A binder for this site has to satisfy two kinds of surface at once. One is a pair of target helices crowded with tyrosines, whose flat rings want to be covered while their hydroxyl groups want polar partners. The other is an exposed strand near the start of the chain, greasy in places and flanked by positive charge. Too much grease leaves polar groups unpaired; too much polarity leaves the rings bare.

The target is a metallopeptidase from the TACK group of archaea, possibly one domain of it. Every structure here is modelled, and every outcome is a prediction drawn from such a model, not a measurement. The binder is a 90-residue minibinder.

Target sequence: MKLVISRDSYFKAYIVYLILNGNVEYALNLLSKYHNISPPRVRVKRVKGCSRALAVYSLRDKTIYIQSGEYYSNPFVILHEYYHHLRNYGGVHRGTEYKADEYALDFINEYRRVVKSLV

Starting binder: DEEEVEIDIEELEEAMDKIIKRVKNKKKKKKLKKAKKKVMKAFKKGKSKKKQARALRNFLNFKEVKKFKDDDGYYDRLFQVLFILEISQQ

Here is the predicted structure of the unmutated complex.
Amino acid sequence: MKLVISRDSYFKAYIVYLILNGNVEYALNLLSKYHNISPPRVRVKRVKGCSRALAVYSLRDKTIYIQSGEYYSNPFVILHEYYHHLRNYGGVHRGTEYKADEYALDFINEYRRVVKSLV
Amino acid sequence: DEEEVEIDIEELEEAMDKIIKRVKNKKKKKKLKKAKKKVMKAFKKGKSKKKQARALRNFLNFKEVKKFKDDDGYYDRLFQVLFILEISQQ
Repeated sequence: MKLVISRDSYFKAYIVYLILNGNVEYALNLLSKYHNISPPRVRVKRVKGCSRALAVYSLRDKTIYIQSGEYYSNPFVILHEYYHHLRNYGGVHRGTEYKADEYALDFINEYRRVVKSLV
Repeated sequence: DEEEVEIDIEELEEAMDKIIKRVKNKKKKKKLKKAKKKVMKAFKKGKSKKKQARALRNFLNFKEVKKFKDDDGYYDRLFQVLFILEISQQ
């Protein structure tokens, strides 16, 4: 079967698909290669003082801490925190929590669009 | 711009063969060869995309296959085929 899709749409949708299937580290390696930066670490661990957040990005050790295993395959949580890692490299990725949400939603909306266009 | 994404059966088989070749344990390699045969049968007989995806997912779930998901492009190529199959059956 043939699938006709833009490279950007395919890439974003594939990243989301990888995360949904528990391939988070590989997804972030691909994404970091795309951005030409070093990938962050990902760990499932509670971070002291951050009990309300679903995940936390630590700049000190460049690690995304997922506060509970149930969030490990959540693309929004992962990509939101990845944006904070990405913004450490400057440029057009300067931002706040709004930009982190926007980044994550861009990928997720593209995945949803790709899935719907094939049905 | 847009590009065509299609499943190449020869590339599918090659990717599985390359991964199997790296497995040293003879019992595990034999099990993987059986799993590969089920994948190839599903594609060559034109079984449903759901059955093709299930067979391919079973191959990809072996620990010996998962070892290589960060090493080269063969695991990624197979996982992209799985992605295409699963998004195409919606």

In the starting model, the binder's strand 1 pairs with target residues L3 and I5, while its helix 5 lies across the tyrosine-rich helices. This design is the first running best.

## Variant 1: Q80E with E86W

What happens when two helix 5 positions change together, Q80 to a glutamate and E86 to a tryptophan?

Result: predicted affinity falls sharply, and the running best stays as it is. In that design, Q80 hydrogen-bonds to target Y10 and lies against Y10 and Y14, while E86 hydrogen-bonds to Y17. The variant has no reliable modelled pose, so its new contacts cannot be read. One plausible reason is that a bulky tryptophan cannot stand in for the small acidic partner of Y17, but the pair leaves the blame unassigned.

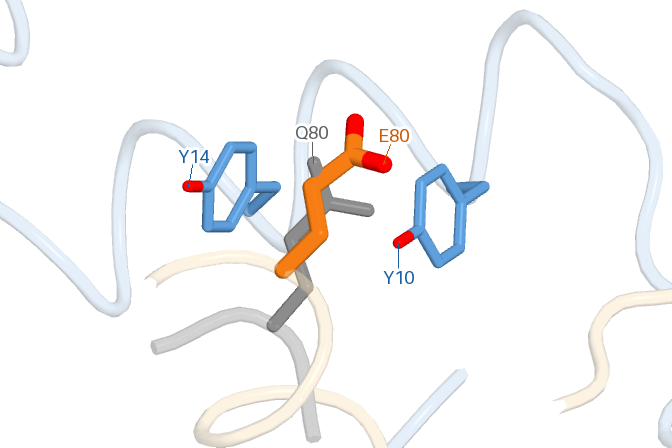
Q80E beside target residues Y10 and Y14, with the old side chain in gray, the new one in orange and the target in blue. In every panel, a dashed line is a polar contact in that particular model; the text follows the consensus of the predictions, so the two can differ.

## Variant 2: V5T with Q80M

Can strand 1 take a more polar residue at V5 while helix 5 takes a greasier one at Q80?

Result: predicted affinity drops a long way, so neither change is kept. V5 pairs backbone to backbone with target L3 and also covers its side chain; Q80 serves Y10 and Y14. Again the model gives no dependable pose. Threonine is more polar than valine and perhaps suits greasy L3 less well, though the methionine could equally be at fault.

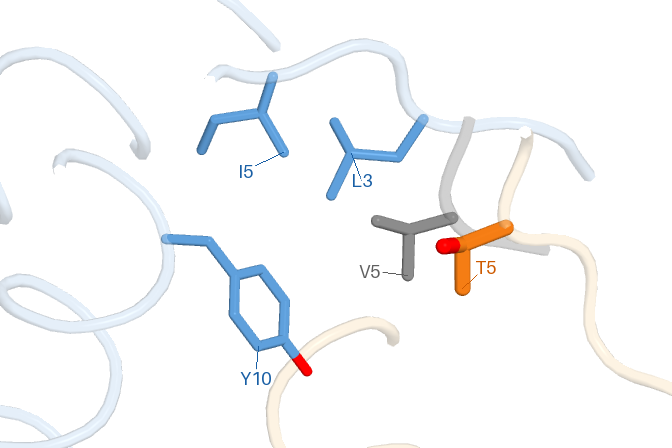
V5T laid onto the earlier design's pose, near target residues L3, I5 and Y10.

## Variant 3: K69E with F79M

What if K69 on helix 4 reverses its charge and F79 on helix 5 trades its ring for a flexible methionine?

Result: predicted affinity rises by a large margin, and this variant becomes the running best. K69 gives up a hydrogen bond to target N23, and E69 lies against Y26 instead. F79 had covered Y14, Y17, L18 and N21; M79 only grazes Y14, L18 and N23. Y75 gains contact with Y26, while E2 and V5 lose some of theirs. On paper this is a loss of contact, so the contacts do not explain the gain, nor do they show which change matters.

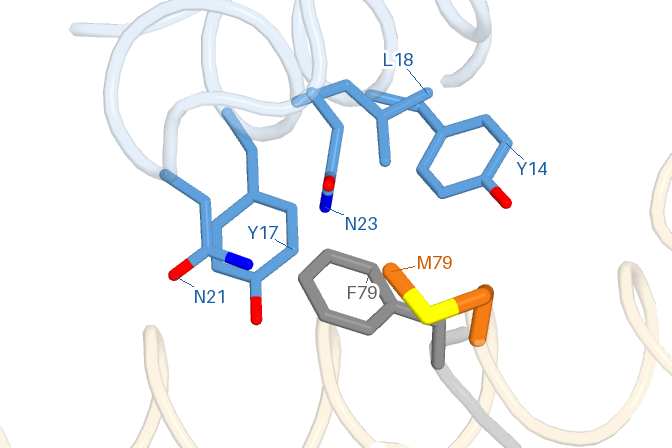
F79M near target residues Y14, Y17, L18, N21 and N23.

## Variant 4: L82G with F83W

On helix 5, what follows if L82 shrinks to glycine while its neighbor F83 grows to tryptophan?

Result: predicted affinity falls steeply, and the running best is unchanged. L82 has only a loose contact with target Y17, but F83 sits among Y10, A13, Y14 and Y17. No trustworthy pose emerges for the variant. Glycine tends to loosen helices, which may contribute, but the larger ring at 83 changes at the same time.

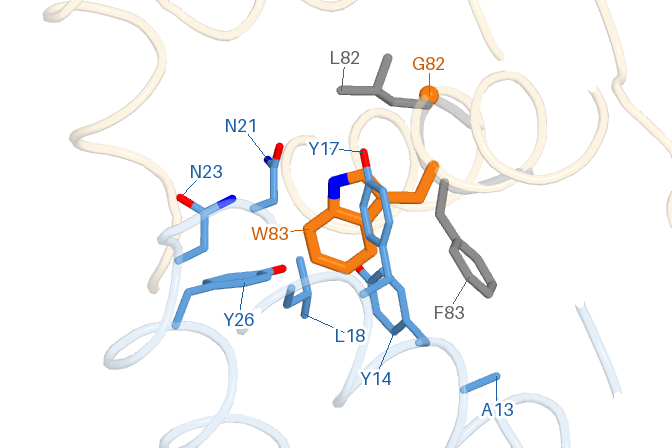
F83W and L82G laid onto the earlier design's pose, near target residues A13, Y14, Y17, L18, N21, N23 and Y26.

## Variant 5: R57H with E69F

Does the binder gain if R57 on helix 3 becomes a histidine and E69 on helix 4 becomes a phenylalanine?

Result: predicted affinity decreases greatly; both changes are dropped. R57 hydrogen-bonds to target N21, whereas H57 only skims it. F69 keeps the contact with Y26 and adds N29, and M79 now meets Y14. Histidine is shorter than arginine, so the weakened link to N21 may outweigh the added aromatic contact, although the two changes are not separated.

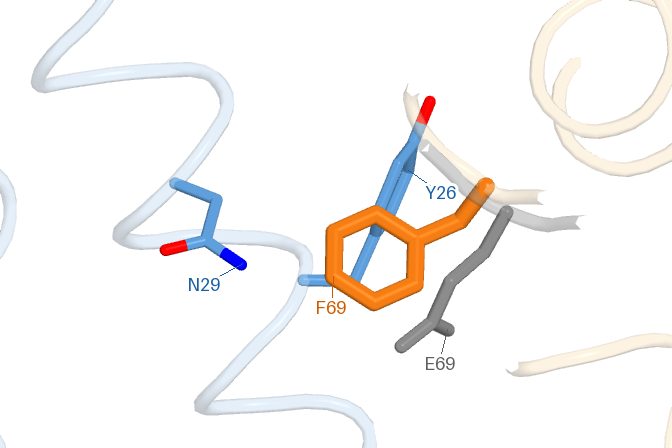
E69F near target residues Y26 and N29.

## Variant 6: D1N

How much does the negative charge on D1, in the loop at the binder's very start, matter?

Result: predicted affinity is essentially unchanged, and the running best remains in place. D1 holds target R7 through a backbone-to-backbone hydrogen bond. N1 keeps that bond and also rests against R7. Since the bond runs through the backbone, losing the side chain's charge probably costs little here.

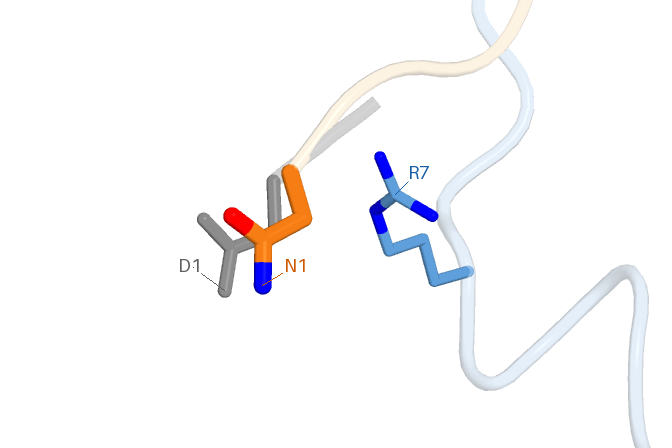
D1N beside target residue R7.

## Variant 7: D76M

What does helix 5 lose or gain when D76, alone, becomes a methionine?

Result: predicted affinity falls far below that of the running best, which is retained. D76 hydrogen-bonds to two target tyrosines, Y14 and Y26. M76 instead lies against N23 and Y26. Elsewhere E69 gains a hydrogen bond to N23, but Y75 and Q80 lose tyrosine contacts, and D70 comes near the target's like-charged E25. With a single change the inference is cleaner: methionine cannot replace aspartate's polar link to the tyrosines.

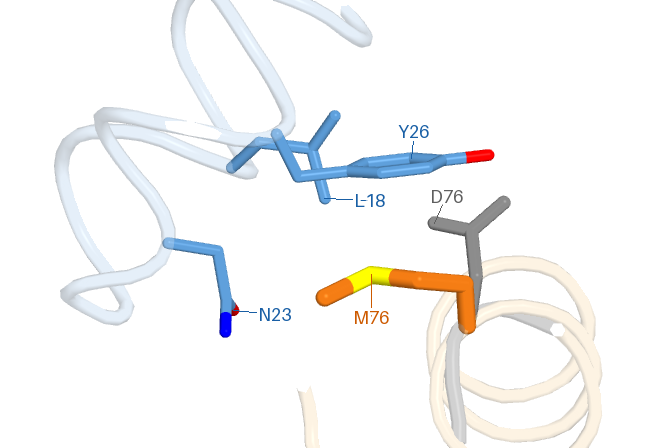
D76M, with the old binder laid onto the new pose, near target residues L18, N23 and Y26.

## Variant 8: E4D with D76N

If D76 becomes the uncharged but still polar asparagine, while E4 on strand 1 is shortened to aspartate, where does affinity go?

Result: predicted affinity stays about level, and the variant is not carried forward. N76 keeps both hydrogen bonds, to target Y14 and Y26, and also rests on Y14. D4 loses E4's salt bridge with K2 and merely brushes K2 and L3. V5 and M79 pick up contacts with L3 and Y14. Polarity at 76 seems to count for more than charge, though opposing effects from the two changes could be hiding each other.

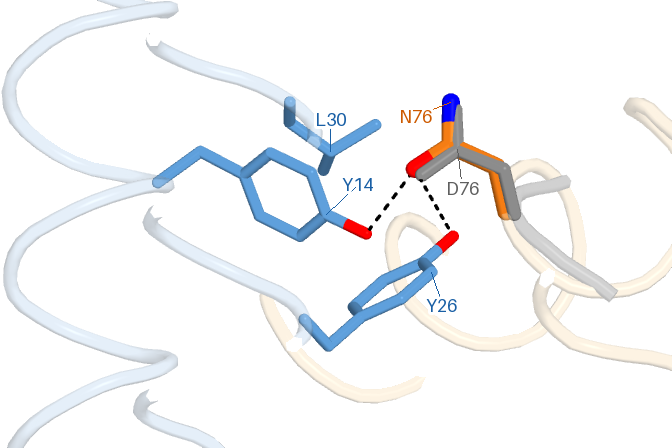
D76N near target residues Y14, Y26 and L30.

## Variant 9: E3R with Q80F

What becomes of the interface if E3 on strand 1 turns positive and Q80 on helix 5 turns aromatic?

Result: predicted affinity drops heavily, leaving the running best untouched. E3 pairs backbone to backbone with target I5 and forms a salt bridge with R7. R3 has neither; its backbone hydrogen-bonds to Y10 instead. F80 lies against I5 and Y14 but loses Q80's hydrogen bond to Y10, and D76 loses its bond to Y14. Placing arginine where the target already offers R7 likely brings repulsion, while the share owed to F80 stays unknown.

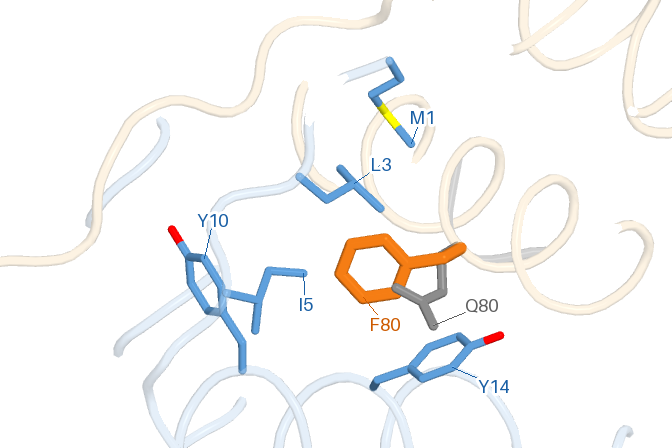
Q80F near target residues M1, L3, I5, Y10 and Y14.

## Variant 10: K49E with F83V

Can F83 on helix 5 shrink to valine while K49 on helix 3 flips its charge?

Result: predicted affinity falls by a wide margin, and neither change is kept. K49 rests on target M1, and F83 fills the space among Y10, A13, Y14 and Y17. The variant's pose is too uncertain to read. Valine is smaller and has no ring, so it probably covers the tyrosines poorly, but K49E may also contribute.

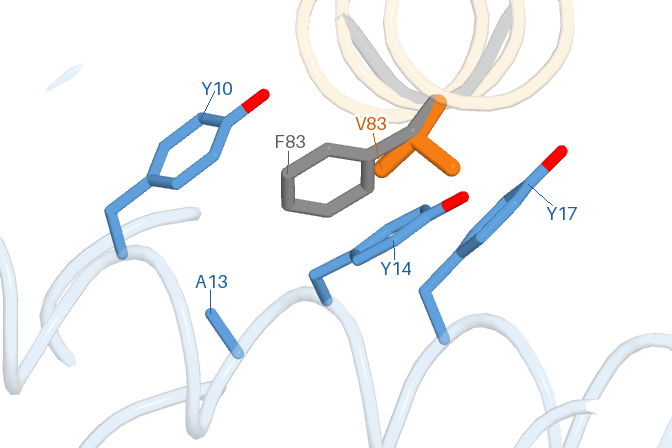
F83V laid onto the earlier design's pose, near target residues Y10, A13, Y14 and Y17.

## Variant 11: E2Y with S88W

Would large aromatic side chains help at the edges, at E2 in the opening loop and S88 near the end of helix 5?

Result: predicted affinity decreases, and the running best holds its place. Y2 extends E2's contact with target V4 to I5 and S6. W88 goes from touching M1 alone to touching M1, K2, L3 and L118. Meanwhile I87 loses V115. More contact accompanies a poorer prediction; perhaps the bulk at 88 disturbs its neighbor, but the model does not settle it.

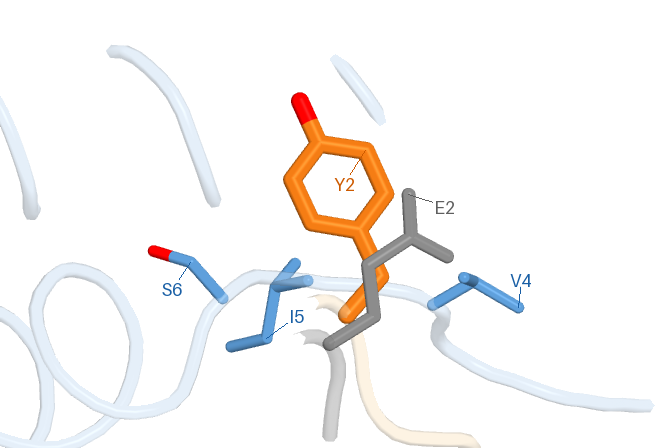
E2Y near target residues V4, I5 and S6.

## Variant 12: E69K with Q80R

What if position 69 on helix 4 returns to lysine while Q80 on helix 5 becomes arginine?

Result: predicted affinity increases, and this variant is the new running best. K69 hydrogen-bonds to target N23 and still lies against Y26, which E69 also touched. R80 gives up Q80's hydrogen bond to Y10 but stays against Y14. Y75 gains a bond to N23, V5 meets L3, and M79 meets Y14. A positive charge can interact favorably with a tyrosine ring, which may help R80, yet the lysine could deserve as much of the credit.

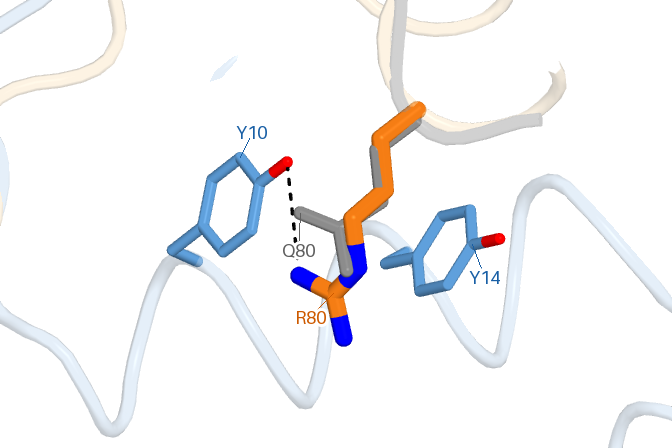
Q80R beside target residues Y10 and Y14.

## Variant 13: G73E with R80M

How does helix 5 respond when G73 becomes glutamate and the new R80 becomes methionine?

Result: predicted affinity falls markedly, by a large step, so the running best is kept. Position 73 has no lasting target contact before or after. M80 still lies against target Y14, as R80 did, but without the charge. Strand 1 shifts as well: D1 and E3 lose their backbone bonds to R7 and I5, although E6 and I7 gain contacts with K2 and L3. The loss of R80's charge is a possible cause, not an isolated one.

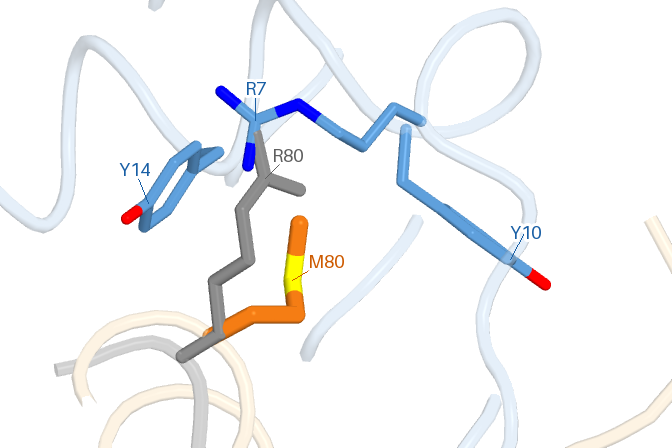
R80M near target residues R7, Y10 and Y14.

## Variant 14: F83W

With nothing else altered, can F83 on helix 5 grow into a tryptophan?

Result: predicted affinity plunges, and the phenylalanine stays. W83 keeps every one of F83's contacts, with target Y10, A13, Y14 and Y17, and even adds a hydrogen bond to Y10. But K69 and Y75 both lose their hydrogen bonds to N23, and D76 loses its contact with Y14. The larger ring may fit only by pushing other parts of the binder out of place.

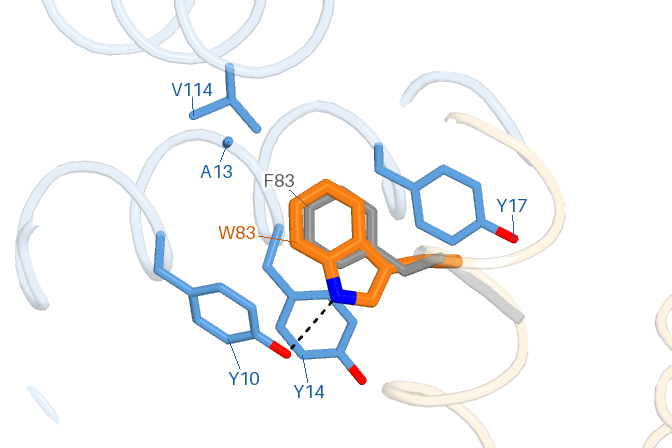
F83W near target residues Y10, A13, Y14, Y17 and V114.

## Variant 15: S88Y

Taken alone, does a tyrosine serve better than the small S88 near the end of helix 5?

Result: predicted affinity goes down, and the serine is retained. S88 touches target M1; Y88 touches both M1 and L118. The added contact gives no clue to the loss. A large side chain may simply be poorly accommodated at this edge, which would also fit the tryptophan tried here earlier.

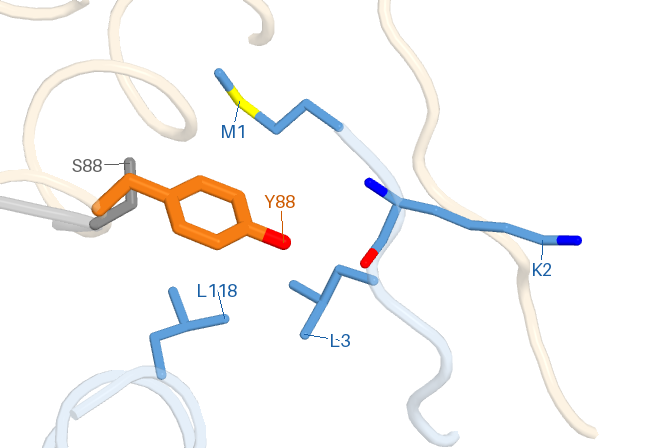
S88Y near target residues M1, K2, L3 and L118.

## Variant 16: R57M with R80L

What happens if two arginines, R57 on helix 3 and R80 on helix 5, both give way to greasy side chains?

Result: predicted affinity falls severely, and both arginines remain. R57 hydrogen-bonds to target N21, and R80 lies against Y14. The model offers no pose firm enough to compare. Neither methionine nor leucine can supply arginine's charge or polar contacts, a likely handicap, but the two losses cannot be told apart.

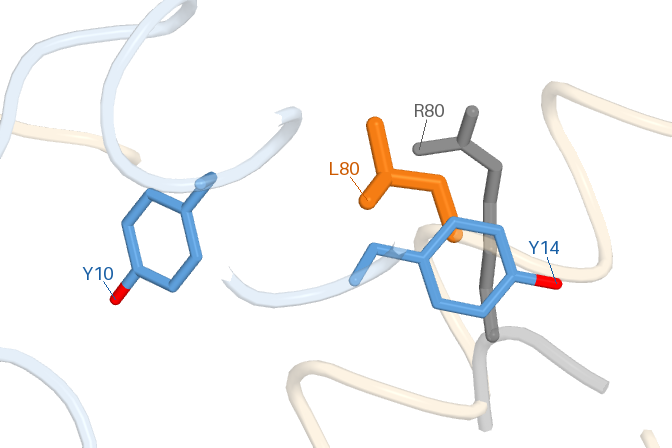
R80L beside target residues Y10 and Y14.

## Variant 17: K69E with Y75N

Can the neighborhood of target N23 tolerate a glutamate at K69 on helix 4 and an asparagine at Y75 on helix 5?

Result: predicted affinity slips below the running best, which stays in place. K69 and Y75 both hydrogen-bond to N23 and lie against Y26. E69 and N75 have no lasting contact with the target, and D76 loses its contact with Y14. Asparagine is smaller than tyrosine and has no ring, so it probably cannot cover Y26; how much E69 adds to the loss is unclear.

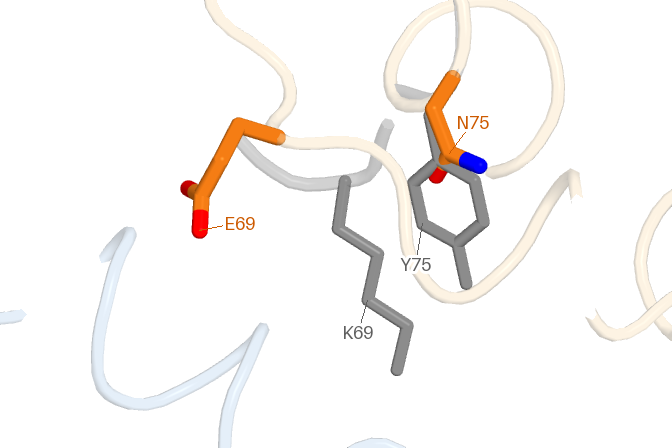
K69E and Y75N, with the old binder laid onto the new pose and no target residue close enough to be drawn.

## Variant 18: V5F

What does strand 1 gain or lose when V5, alone, becomes a phenylalanine?

Result: predicted affinity rises, and this variant becomes the running best. V5 pairs backbone to backbone with target L3 and covers L3 and Y10. F5 keeps all of that and adds I5. E6 gains contact with K2 and R80 with Y10, while D1 loses its backbone bond to R7. The larger, aromatic side chain probably buries more of this greasy patch.

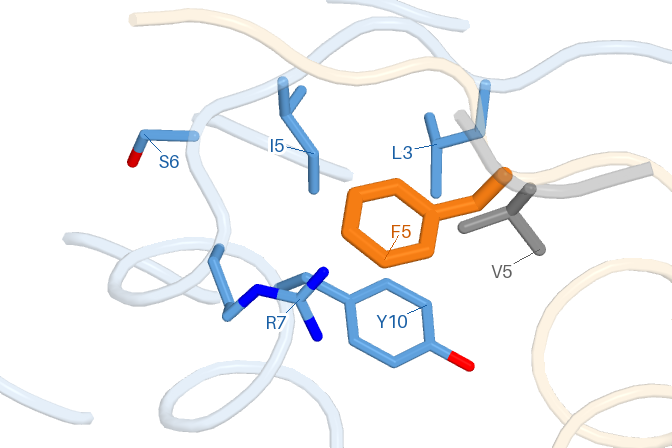
V5F near target residues L3, I5, S6, R7 and Y10.

## Variant 19: K69A with I84L

Does it matter if K69 on helix 4 is cut back to alanine and I84 on helix 5 is swapped for its isomer leucine?

Result: predicted affinity barely moves, and the running best is kept. A69 still touches target Y26 but loses K69's hydrogen bond to N23, and Y75 loses its own bond there. L84 stays on M1 and exchanges Y10 for L3. Leucine and isoleucine are alike in size and greasiness, so a small effect at 84 is unsurprising; the bond from K69 may matter less than it looks.

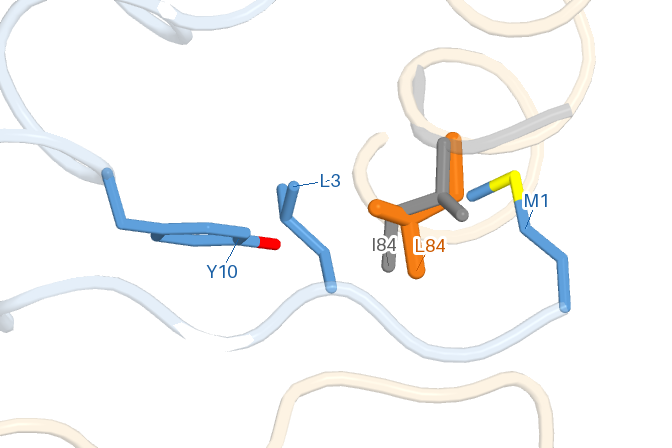
I84L near target residues M1, L3 and Y10.

## The final design

The overall best is the V5F variant. It differs from the start by V5F, F79M and Q80R, with position 69 back to its original lysine, and its predicted affinity is far higher than the starting design's.

Final binder: DEEEFEIDIEELEEAMDKIIKRVKNKKKKKKLKKAKKKVMKAFKKGKSKKKQARALRNFLNFKEVKKFKDDDGYYDRLMRVLFILEISQQ

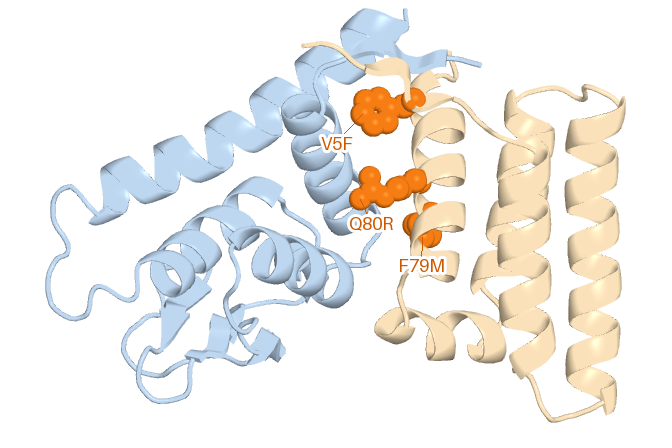
The whole final complex, target in pale blue and binder in pale orange, with the side chains that differ from the start as orange spheres.

## What this target wants from a binder

The predictions favor a phenylalanine at binder position 83, set among target Y10, A13, Y14 and Y17. Tryptophan alone lowers predicted affinity sharply, and valine does poorly in company with another change. Position 76 favors a small polar side chain that can hydrogen-bond to Y14 and Y26: methionine alone fares badly, while asparagine, tested alongside E4D, holds level.

On strand 1, position 5 favors a large greasy side chain over L3, I5 and Y10, with phenylalanine the clearest single gain. Nearby acidic residues suit the target's K2 and R7, though only the paired E3R and E4D variants probe this.

Other lessons carry more doubt. Arginine at 80 belongs to a winning pair, and every greasy replacement there appears in a losing one. Arginine at 57, facing N21, follows a similar pattern, with histidine and methionine both in losing pairs. Methionine at 79 arrives with a large gain that its contacts do not explain. Position 69 tolerates several side chains, and its lysine is not clearly essential.

What the predictions advise against is bulk at position 88, where tyrosine alone lowers predicted affinity, and grease wherever a tyrosine or asparagine needs a polar partner. They also warn against counting contacts: several variants touch more of the target and are still predicted to bind less well.